The starting design is a nanobody of 121 residues, set against the FAD assembly factor SdhE from Gammaproteobacteria.

Target: MTSDGRLRWHCRRGMLELDLLLGAFLSQGFDALDEEGRLAFERLLAYPDQVLLEMLMGRMAPADPGIAYVVDQIKGAALPAA

Starting design: DVQLQESGGGSVQAGGSLTLSCTASGLTGPITFIGWYRQAPGKERELIATILSKDLAAYKDSVQGRFIITRDNTGDNTKSTVTLQMNRLKPEDTAVYYCNTMDRRTGEETWGQGTRVTVSS

The two are predicted to dock like this:
């Protein structure tokens, strides 16, 4: 349910690592988010690119549990299946 | 012109606490992002804590649980104050601490002048 392109546009950051991580999540995990998770994802995308990358690489942790959950889901989608 | 002013630096023994403040002024609207960075001698400046709003704080692992960033938005929308409470300080926390904001419309960064923190063992 991301075919309108608007959400994909907001996920394009112009930084290769971010674009790959967010793209993988849009393909593999986004549809499993409930409404509260989608709102948390939109709030996460409000972070500057450098901060967002630090969180997705596991070097910074958001204090908000809803955003932390979405970060964990994005990180999980980037991992290859075992 | 947006201006940032850090304060609260100083010297403290290991295990002690300090509170840093960053006051932003000259704003043309609400600031949506303030970050705290630090730079130890001979090292790169590193981001250690951020806050977008009261509930949207994030921390580097090395300071998580010891540092608390909070934002005071009481009053004037042309000023904003962000506080970094630093607890259980260690000698490796010794650095110059800077606050930073980015204008989301233009991408321009503004940096404060820095405030020095020294932690003695």
């Amino acid at each position: 349910m991301t075919s309108d392109g608007r959400l994909r546009w907001h996920c394009r950051r112009g930084m290769l690592e971010l674009d790959l991580l967010l793209g993988a999540f849009l393909s593999q995990g986004f549809d499993a988010l409930d409404e509260e998770g989608r709102l948390a994802f939109e709030r996460l995308l409000a972070y500057p690119d450098q901060v967002l990358l630090e969180m997705l690489m596991g070097r910074m942790a958001p204090a908000d549990p809803g955003i932390a959950y979405v970060v964990d889901q994005i990180k999980g989608a980037a991992l290859p299946a075992a | 012109d947006v201006q940032l002013q850090e304060s609260g630096g100083g010297s403290v023994q290991a295990g002690g606490s300090l509170t840093l403040s960053c006051t932003a002024s000259g704003l043309t609207g609400p600031i949506t992002f303030i970050g705290w960075y630090r730079q130890a001698p001979g090292k790169e400046r590193e981001l250690i804590a951020t806050i977008l709003s009261k509930d949207l704080a994030a921390y580097k692992d090395s300071v998580q649980g010891r540092f608390i960033i909070t934002r005071d938005n009481t009053g004037d929308n042309t000023k904003s104050t962000v506080t970094l409470q630093m607890n259980r300080l260690k000698p490796e926390d010794t650095a110059v601490y800077y606050c930073n904001t980015m204008d989301r419309r233009t991408g321009e960064e503004t940096w404060g002048q820095g405030t020095r923190v020294t932690v003695s063992s």

Residues are numbered sequentially along each chain, without an antibody numbering scheme. The binder's CDR2 lies along a short target strand, pairing its backbone at Ala57 and Tyr59 with target Ala63 and Ala61, and framework Asp61 continues the pairing with target Arg59. Nearby, binder Leu47 rests on target Met60, Thr50 on Val51, and Lys60 forms a salt bridge with Glu54. Side chains from all three CDRs gather around target Ala46, Tyr47 and Pro48.

Every structure and outcome here comes from computation, and no affinity has been measured. Each variant is built on the incumbent, the best design so far, and compared with it.

## Positions 57 and 58

In CDR2, Ala57 pairs with the backbone of target Ala63, while Ala58 grazes target Tyr47, Met55 and the stretch from Met60 to Ala63. Is predicted binding stronger or weaker with Ala57Val + Ala58Asn?

Weaker, so the starting design stays. Val57 keeps the pairing, and Asn58 hydrogen-bonds to Tyr47 and presses against Met55 and Met60 to Pro62, but binder Leu56 loses its backbone hydrogen bond to Tyr47. The added bulk may crowd the site, though neither substitution can be singled out.

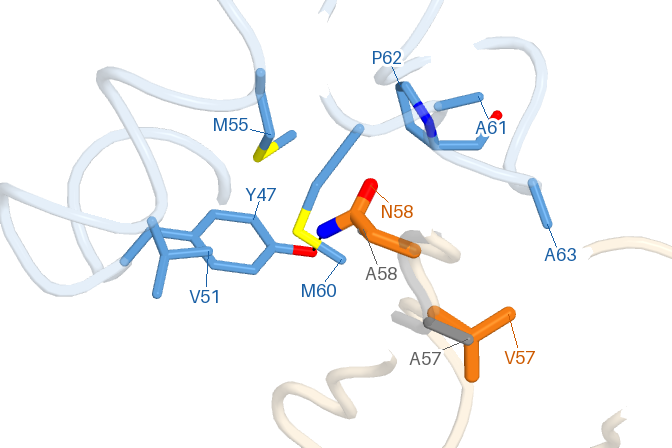
Ala57Val + Ala58Asn near target Tyr47, Met55 and Met60 to Ala63, with old side chains gray, new ones orange and target residues blue. Dashes in these pictures mark polar contacts in a single prediction; the discussion ignores those that don't recur across predictions.

## Positions 28 and 33

In CDR1, Thr28 has no lasting contact, and Phe33 lies against target Pro48 and Val51. Should we expect Thr28Ile + Phe33Asp to boost binding?

Yes, a boost is predicted, and both substitutions carry forward. Ile28 stays out of the interface, and Asp33 touches only Pro48. Binder Asp61 now leans on target Arg59, but the Lys60 salt bridge, the Leu56 backbone bond and Met102's contact with Pro48 all disappear. These contacts do not explain the gain.

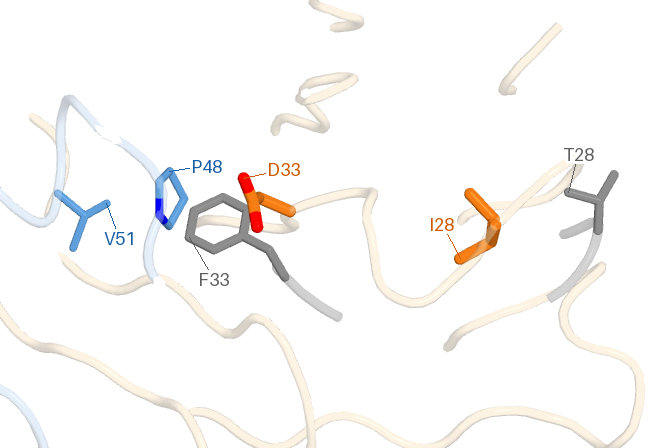
Thr28Ile + Phe33Asp, with target Pro48 and Val51.

## Position 52

Leu52 in CDR2 sits against target Ala46. Is Leu52Trp deleterious to modelled binding?

Yes, it is deleterious, and Leu52 stays. Trp52 finds no stable contact with the target, which suggests that its broad, rigid ring cannot settle where leucine does.

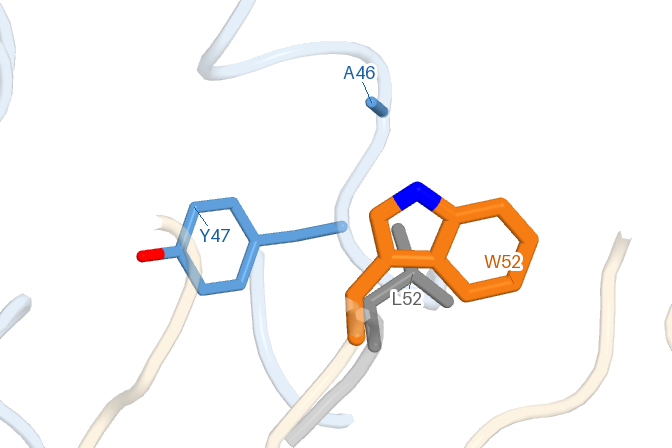
Leu52Trp beside target Ala46 and Tyr47.

## Positions 56 and 58

Binder Leu56 rests on target Tyr47, and Ala58 lightly brushes Tyr47, Val51, Met55 and the strand. Which word suits the predicted binding of Leu56Tyr + Ala58Ile, stronger or weaker?

Weaker, by a wide margin, and the pair is dropped. The variant has no reliable modelled position on the target. A branched isoleucine may overfill the space around position 58, but the tyrosine could also contribute.

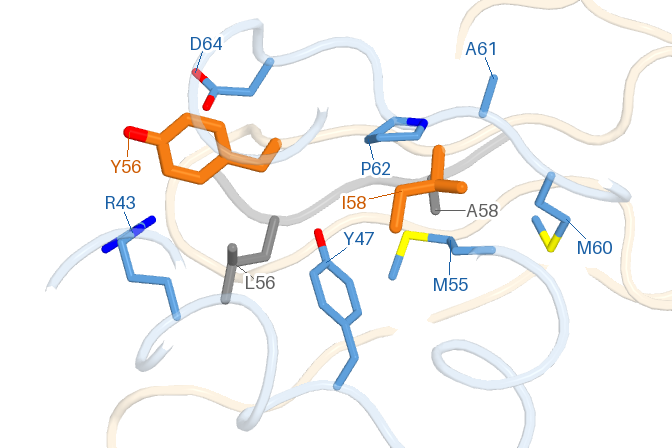
Leu56Tyr + Ala58Ile among target Arg43, Tyr47, Met55 and Met60 to Pro62.

## Position 102

In the incumbent, Met102 of CDR3 makes no persistent contact with the target. Is Met102Leu likely to boost binding?

No, expect essentially no change, so Met102 stays. Leu102 does not engage the target either, although binder Leu56 picks up a contact with target Arg43. Exchanging similar hydrophobic side chains that make no contact probably matters little.

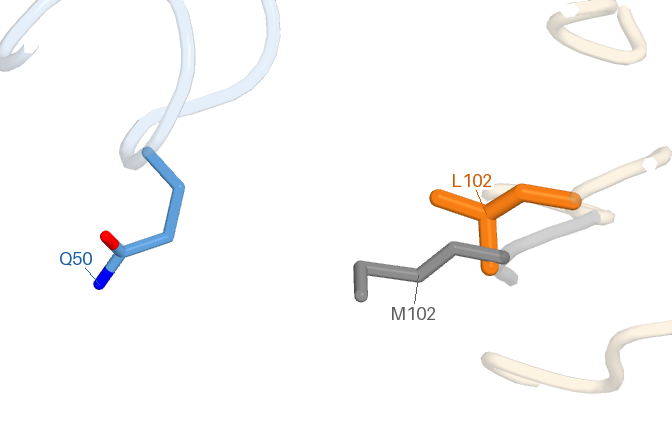
Met102Leu, with target Gln50.

## Position 58

Binder Ala58 is ringed by target Tyr47, Val51, Met55 and the strand, touching each only faintly. Is Ala58Tyr predicted to be deleterious?

Yes, severely, and Ala58 stays. The binder can no longer be placed with confidence. Since this is the only substitution, the loss belongs to position 58. Faint contacts on many sides apparently mark a space that a methyl group already fills.

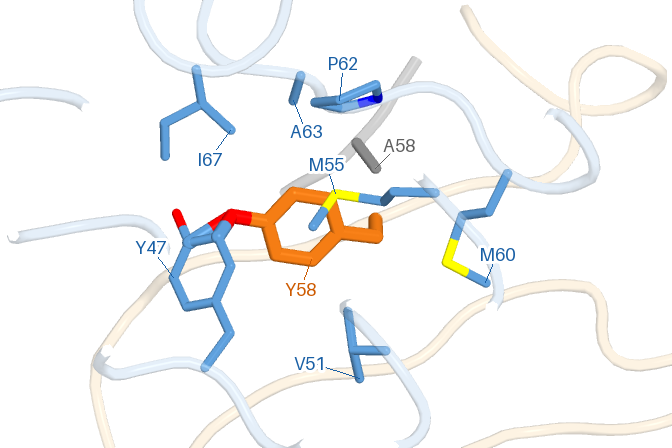
Ala58Tyr amid target Tyr47, Val51, Met55, Met60, Pro62 and Ile67.

## Position 57

The backbone of binder Ala57 hydrogen-bonds to target Tyr47 and Ala63. Stronger or weaker: what is the prediction for Ala57Phe?

Much weaker, so the incumbent stands. Phe57 keeps both bonds and adds packing on Ala63, and binder Leu47 gains a contact with target Val51. Nothing in these contacts accounts for the drop, although a large ring might strain the strand pairing.

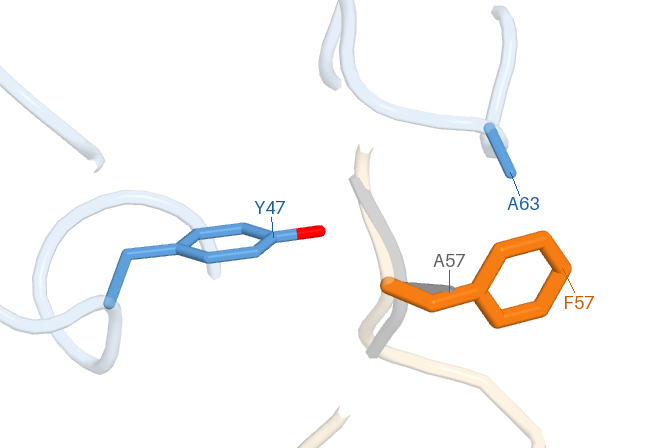
Ala57Phe beside target Tyr47 and Ala63.

## Positions 32 and 102

Neither Thr32 in CDR1 nor Met102 in CDR3 touches the target consistently. Should we expect a binding boost from Thr32Ser + Met102Leu?

No, the prediction hardly moves, and neither substitution is kept. Both new side chains also stay clear of the target, consistent with the neutral result for Met102Leu alone.

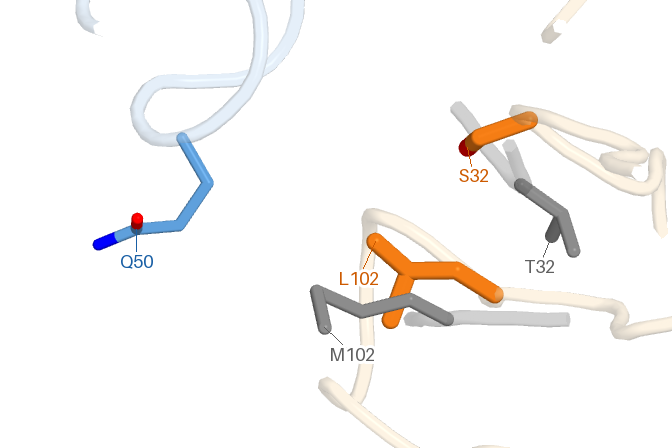
Thr32Ser + Met102Leu, with target Gln50.

## Positions 52 and 58

Binder Leu52 contacts target Ala46, and Ala58 sits in its hollow beside Tyr47 and Met55. Does Leu52Ile + Ala58Lys harm predicted binding?

Yes, greatly, and the incumbent is retained. No trustworthy bound arrangement emerges. A long, charged lysine seems ill suited to a tight and largely nonpolar space, though the effect of Ile52 is not tested separately.

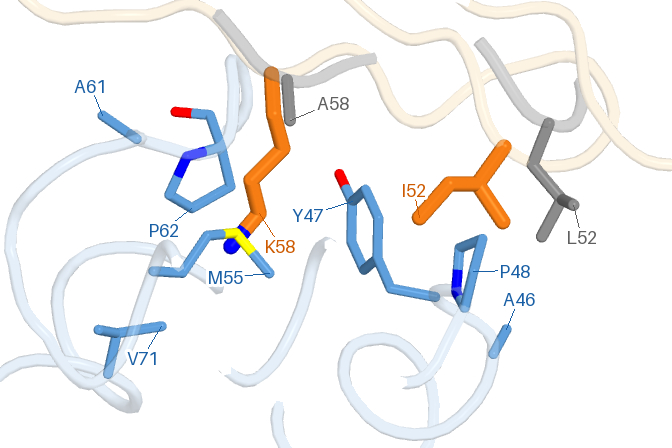
Leu52Ile + Ala58Lys laid onto the incumbent's pose, with target Ala46, Tyr47, Met55, Ala61 and Pro62.

## Positions 33 and 104

Binder Asp33 touches target Pro48, and Arg104 in CDR3 hydrogen-bonds to the backbone of target Ala46. Does Asp33Ser + Arg104Lys make computed binding stronger or weaker?

Neither; it is about equal, and the incumbent stays. Ser33 only skims Pro48, while Lys104 preserves the hydrogen bond. Lysine can evidently supply the same donor function, and an acid at position 33 does not seem essential.

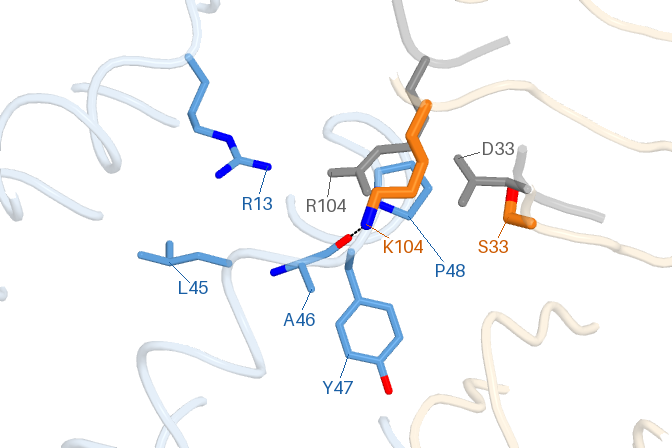
Asp33Ser + Arg104Lys near target Arg13, Ala46, Tyr47 and Pro48.

## Positions 102 and 104

Binder Met102 remains out of steady contact, while Arg104 bonds to the backbone of target Ala46. Is a boost in binding expected from Met102Phe + Arg104Gln?

Yes, a boost is predicted, and this variant becomes the incumbent. Both new side chains lie against target Pro48, and Gln104 keeps the bond to Ala46. Aromatic rings often stack well on proline, and an amide can donate a hydrogen bond without carrying a charge. Either feature could be helping.

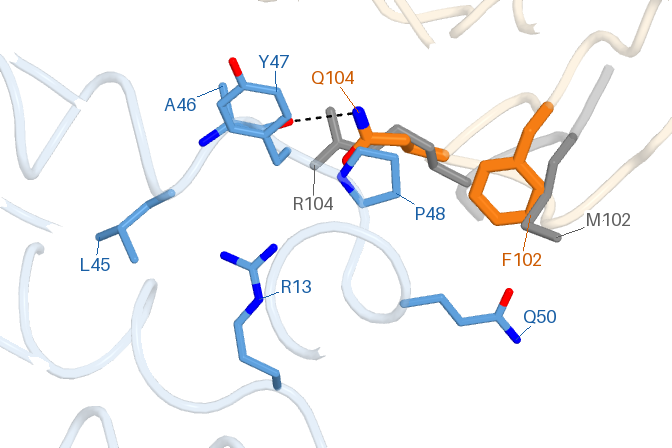
Met102Phe + Arg104Gln around target Arg13, Ala46, Pro48 and Gln50.

## Positions 29 and 104

Gly29 in CDR1 has no regular target contact, whereas Gln104 bonds to target Ala46 and rests on Pro48. Is Gly29Ala + Gln104Arg deleterious in the model?

Yes, predicted binding declines, and both substitutions are discarded. Ala29 stays off the target and Arg104 retains glutamine's contacts, so the contacts offer no explanation. The restored positive charge or a less flexible CDR1 could be responsible.

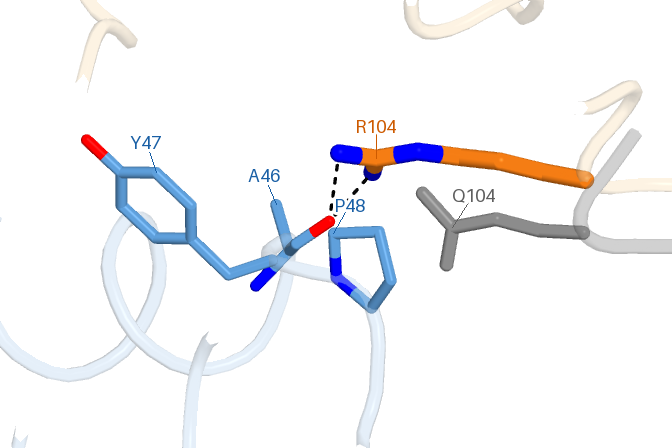
Gly29Ala + Gln104Arg, showing position 104 by target Ala46, Tyr47 and Pro48.

## Positions 33 and 58

Binder Asp33 lies on target Pro48, and Ala58 is in slight contact with Tyr47, Met55 and their neighbors. Is the expected binding of Asp33Glu + Ala58Val stronger or weaker?

Far weaker, and the incumbent holds. The model finds no convincing way to seat this variant. Glu33 cannot be cleared of blame, but the other results at position 58 suggest that even valine is too large there.

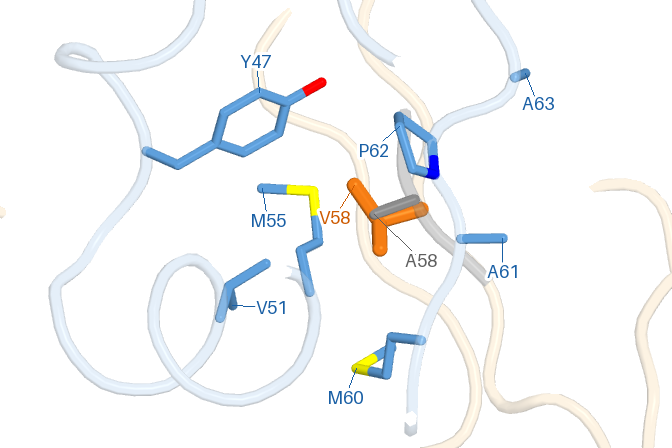
Asp33Glu + Ala58Val, showing position 58 among target Tyr47, Val51, Met55 and Met60 to Ala63.

## Positions 33 and 57

Binder Asp33 meets target Pro48, and Ala57 makes its backbone bonds to Tyr47 and Ala63. Should Asp33Val + Ala57Asp be expected to boost binding?

No, expect a decline; the pair is not kept. Both positions retain their contacts and binder Tyr59 gains one with Ala63, but binder Gln104 loses its hydrogen bond to Ala46. That loss may contribute, as may a larger, charged side chain at position 57.

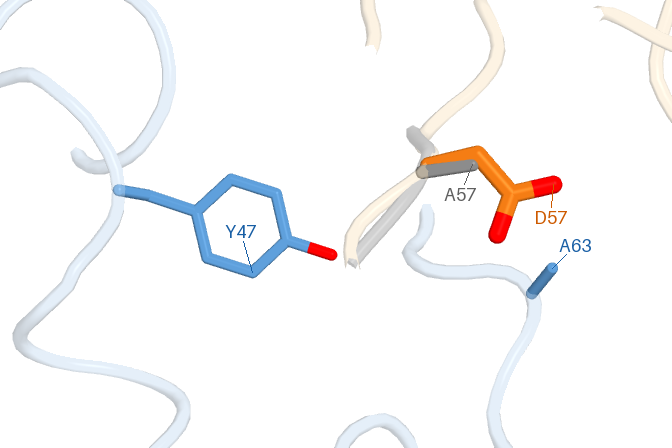
Asp33Val + Ala57Asp, showing position 57 beside target Tyr47 and Ala63.

## Position 104

Binder Gln104 both hydrogen-bonds to the backbone of target Ala46 and touches Pro48. Is Gln104Val deleterious to predicted binding?

Yes, it is deleterious, and Gln104 stays. Val104 still contacts Pro48, but its hydrocarbon side chain cannot donate a hydrogen bond. The missing bond to Ala46 is the likely cost.

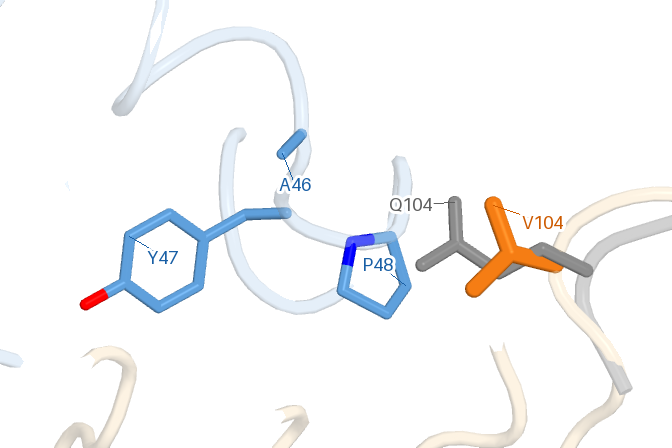
Gln104Val next to target Ala46, Tyr47 and Pro48.

## Position 56

Binder Leu56 lies against target Arg43 and Tyr47. Stronger or weaker: how does predicted binding respond to Leu56Asp?

Stronger, and this variant becomes the incumbent. Asp56 forms a salt bridge with Arg43 and still rests on Tyr47, although binder Asp33 loses touch with Pro48. A carboxylate probably complements the positively charged arginine better than leucine can.

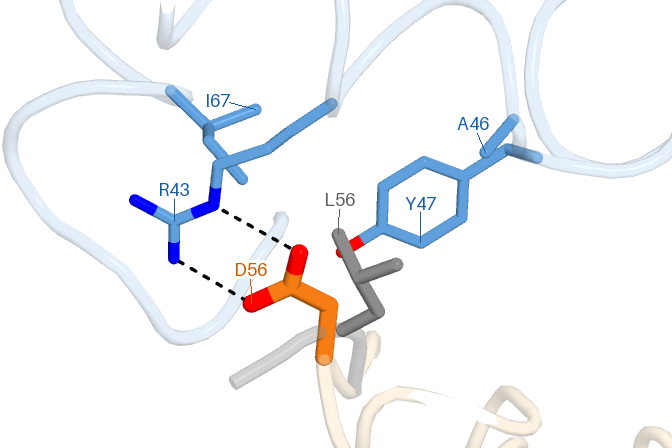
Leu56Asp with target Arg43, Ala46, Tyr47 and Ile67.

## The resulting design and what SdhE asks of a binder

The best design overall carries Thr28Ile + Phe33Asp + Leu56Asp + Met102Phe + Arg104Gln. Its interface is modelled with confidence, and its predicted binding is far better than that of the start.

Final design: DVQLQESGGGSVQAGGSLTLSCTASGLIGPITDIGWYRQAPGKERELIATILSKDDAAYKDSVQGRFIITRDNTGDNTKSTVTLQMNRLKPEDTAVYYCNTFDQRTGEETWGQGTRVTVSS

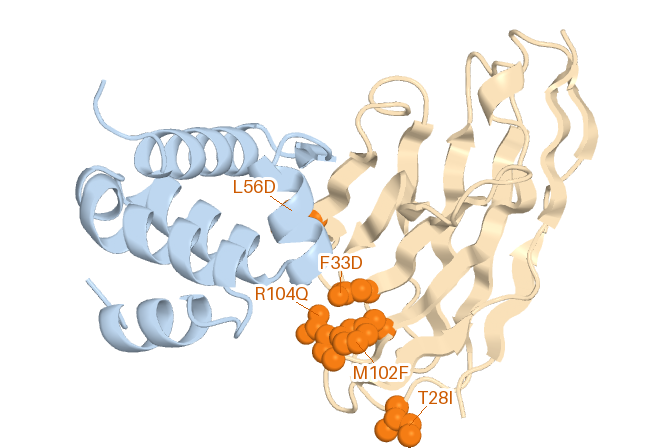
The whole final complex, with the target pale blue, the binder pale orange and the side chains that differ from the start as orange spheres.

The predictions favor an interface carried by CDR2 and the adjoining framework. Binder Ala57, Tyr59 and Asp61 pair through their backbones with target Ala63, Ala61 and Arg59. Around them, binder Leu47 covers target Met60, Thr50 covers Val51, and Leu52 lies on Ala46 and Tyr47. An aspartate at position 56 suits target Arg43, and it joins Ala57 and Ala58 in contacting Tyr47.

In CDR3, the predictions favor Phe102 together with Gln104, whose side chain can donate a hydrogen bond to target Ala46. Their contacts are not among the steady ones in the final model, so they look more peripheral. Ile28 and Asp33 help as a pair, for reasons the contacts leave open.

The main thing to avoid is bulk in the middle of CDR2. Every variant that replaces alanine at position 57 or 58 is predicted to bind less well, and phenylalanine at 57 or tyrosine at 58 is enough alone for a large loss. Tryptophan at 52 and valine at 104 are also disfavored.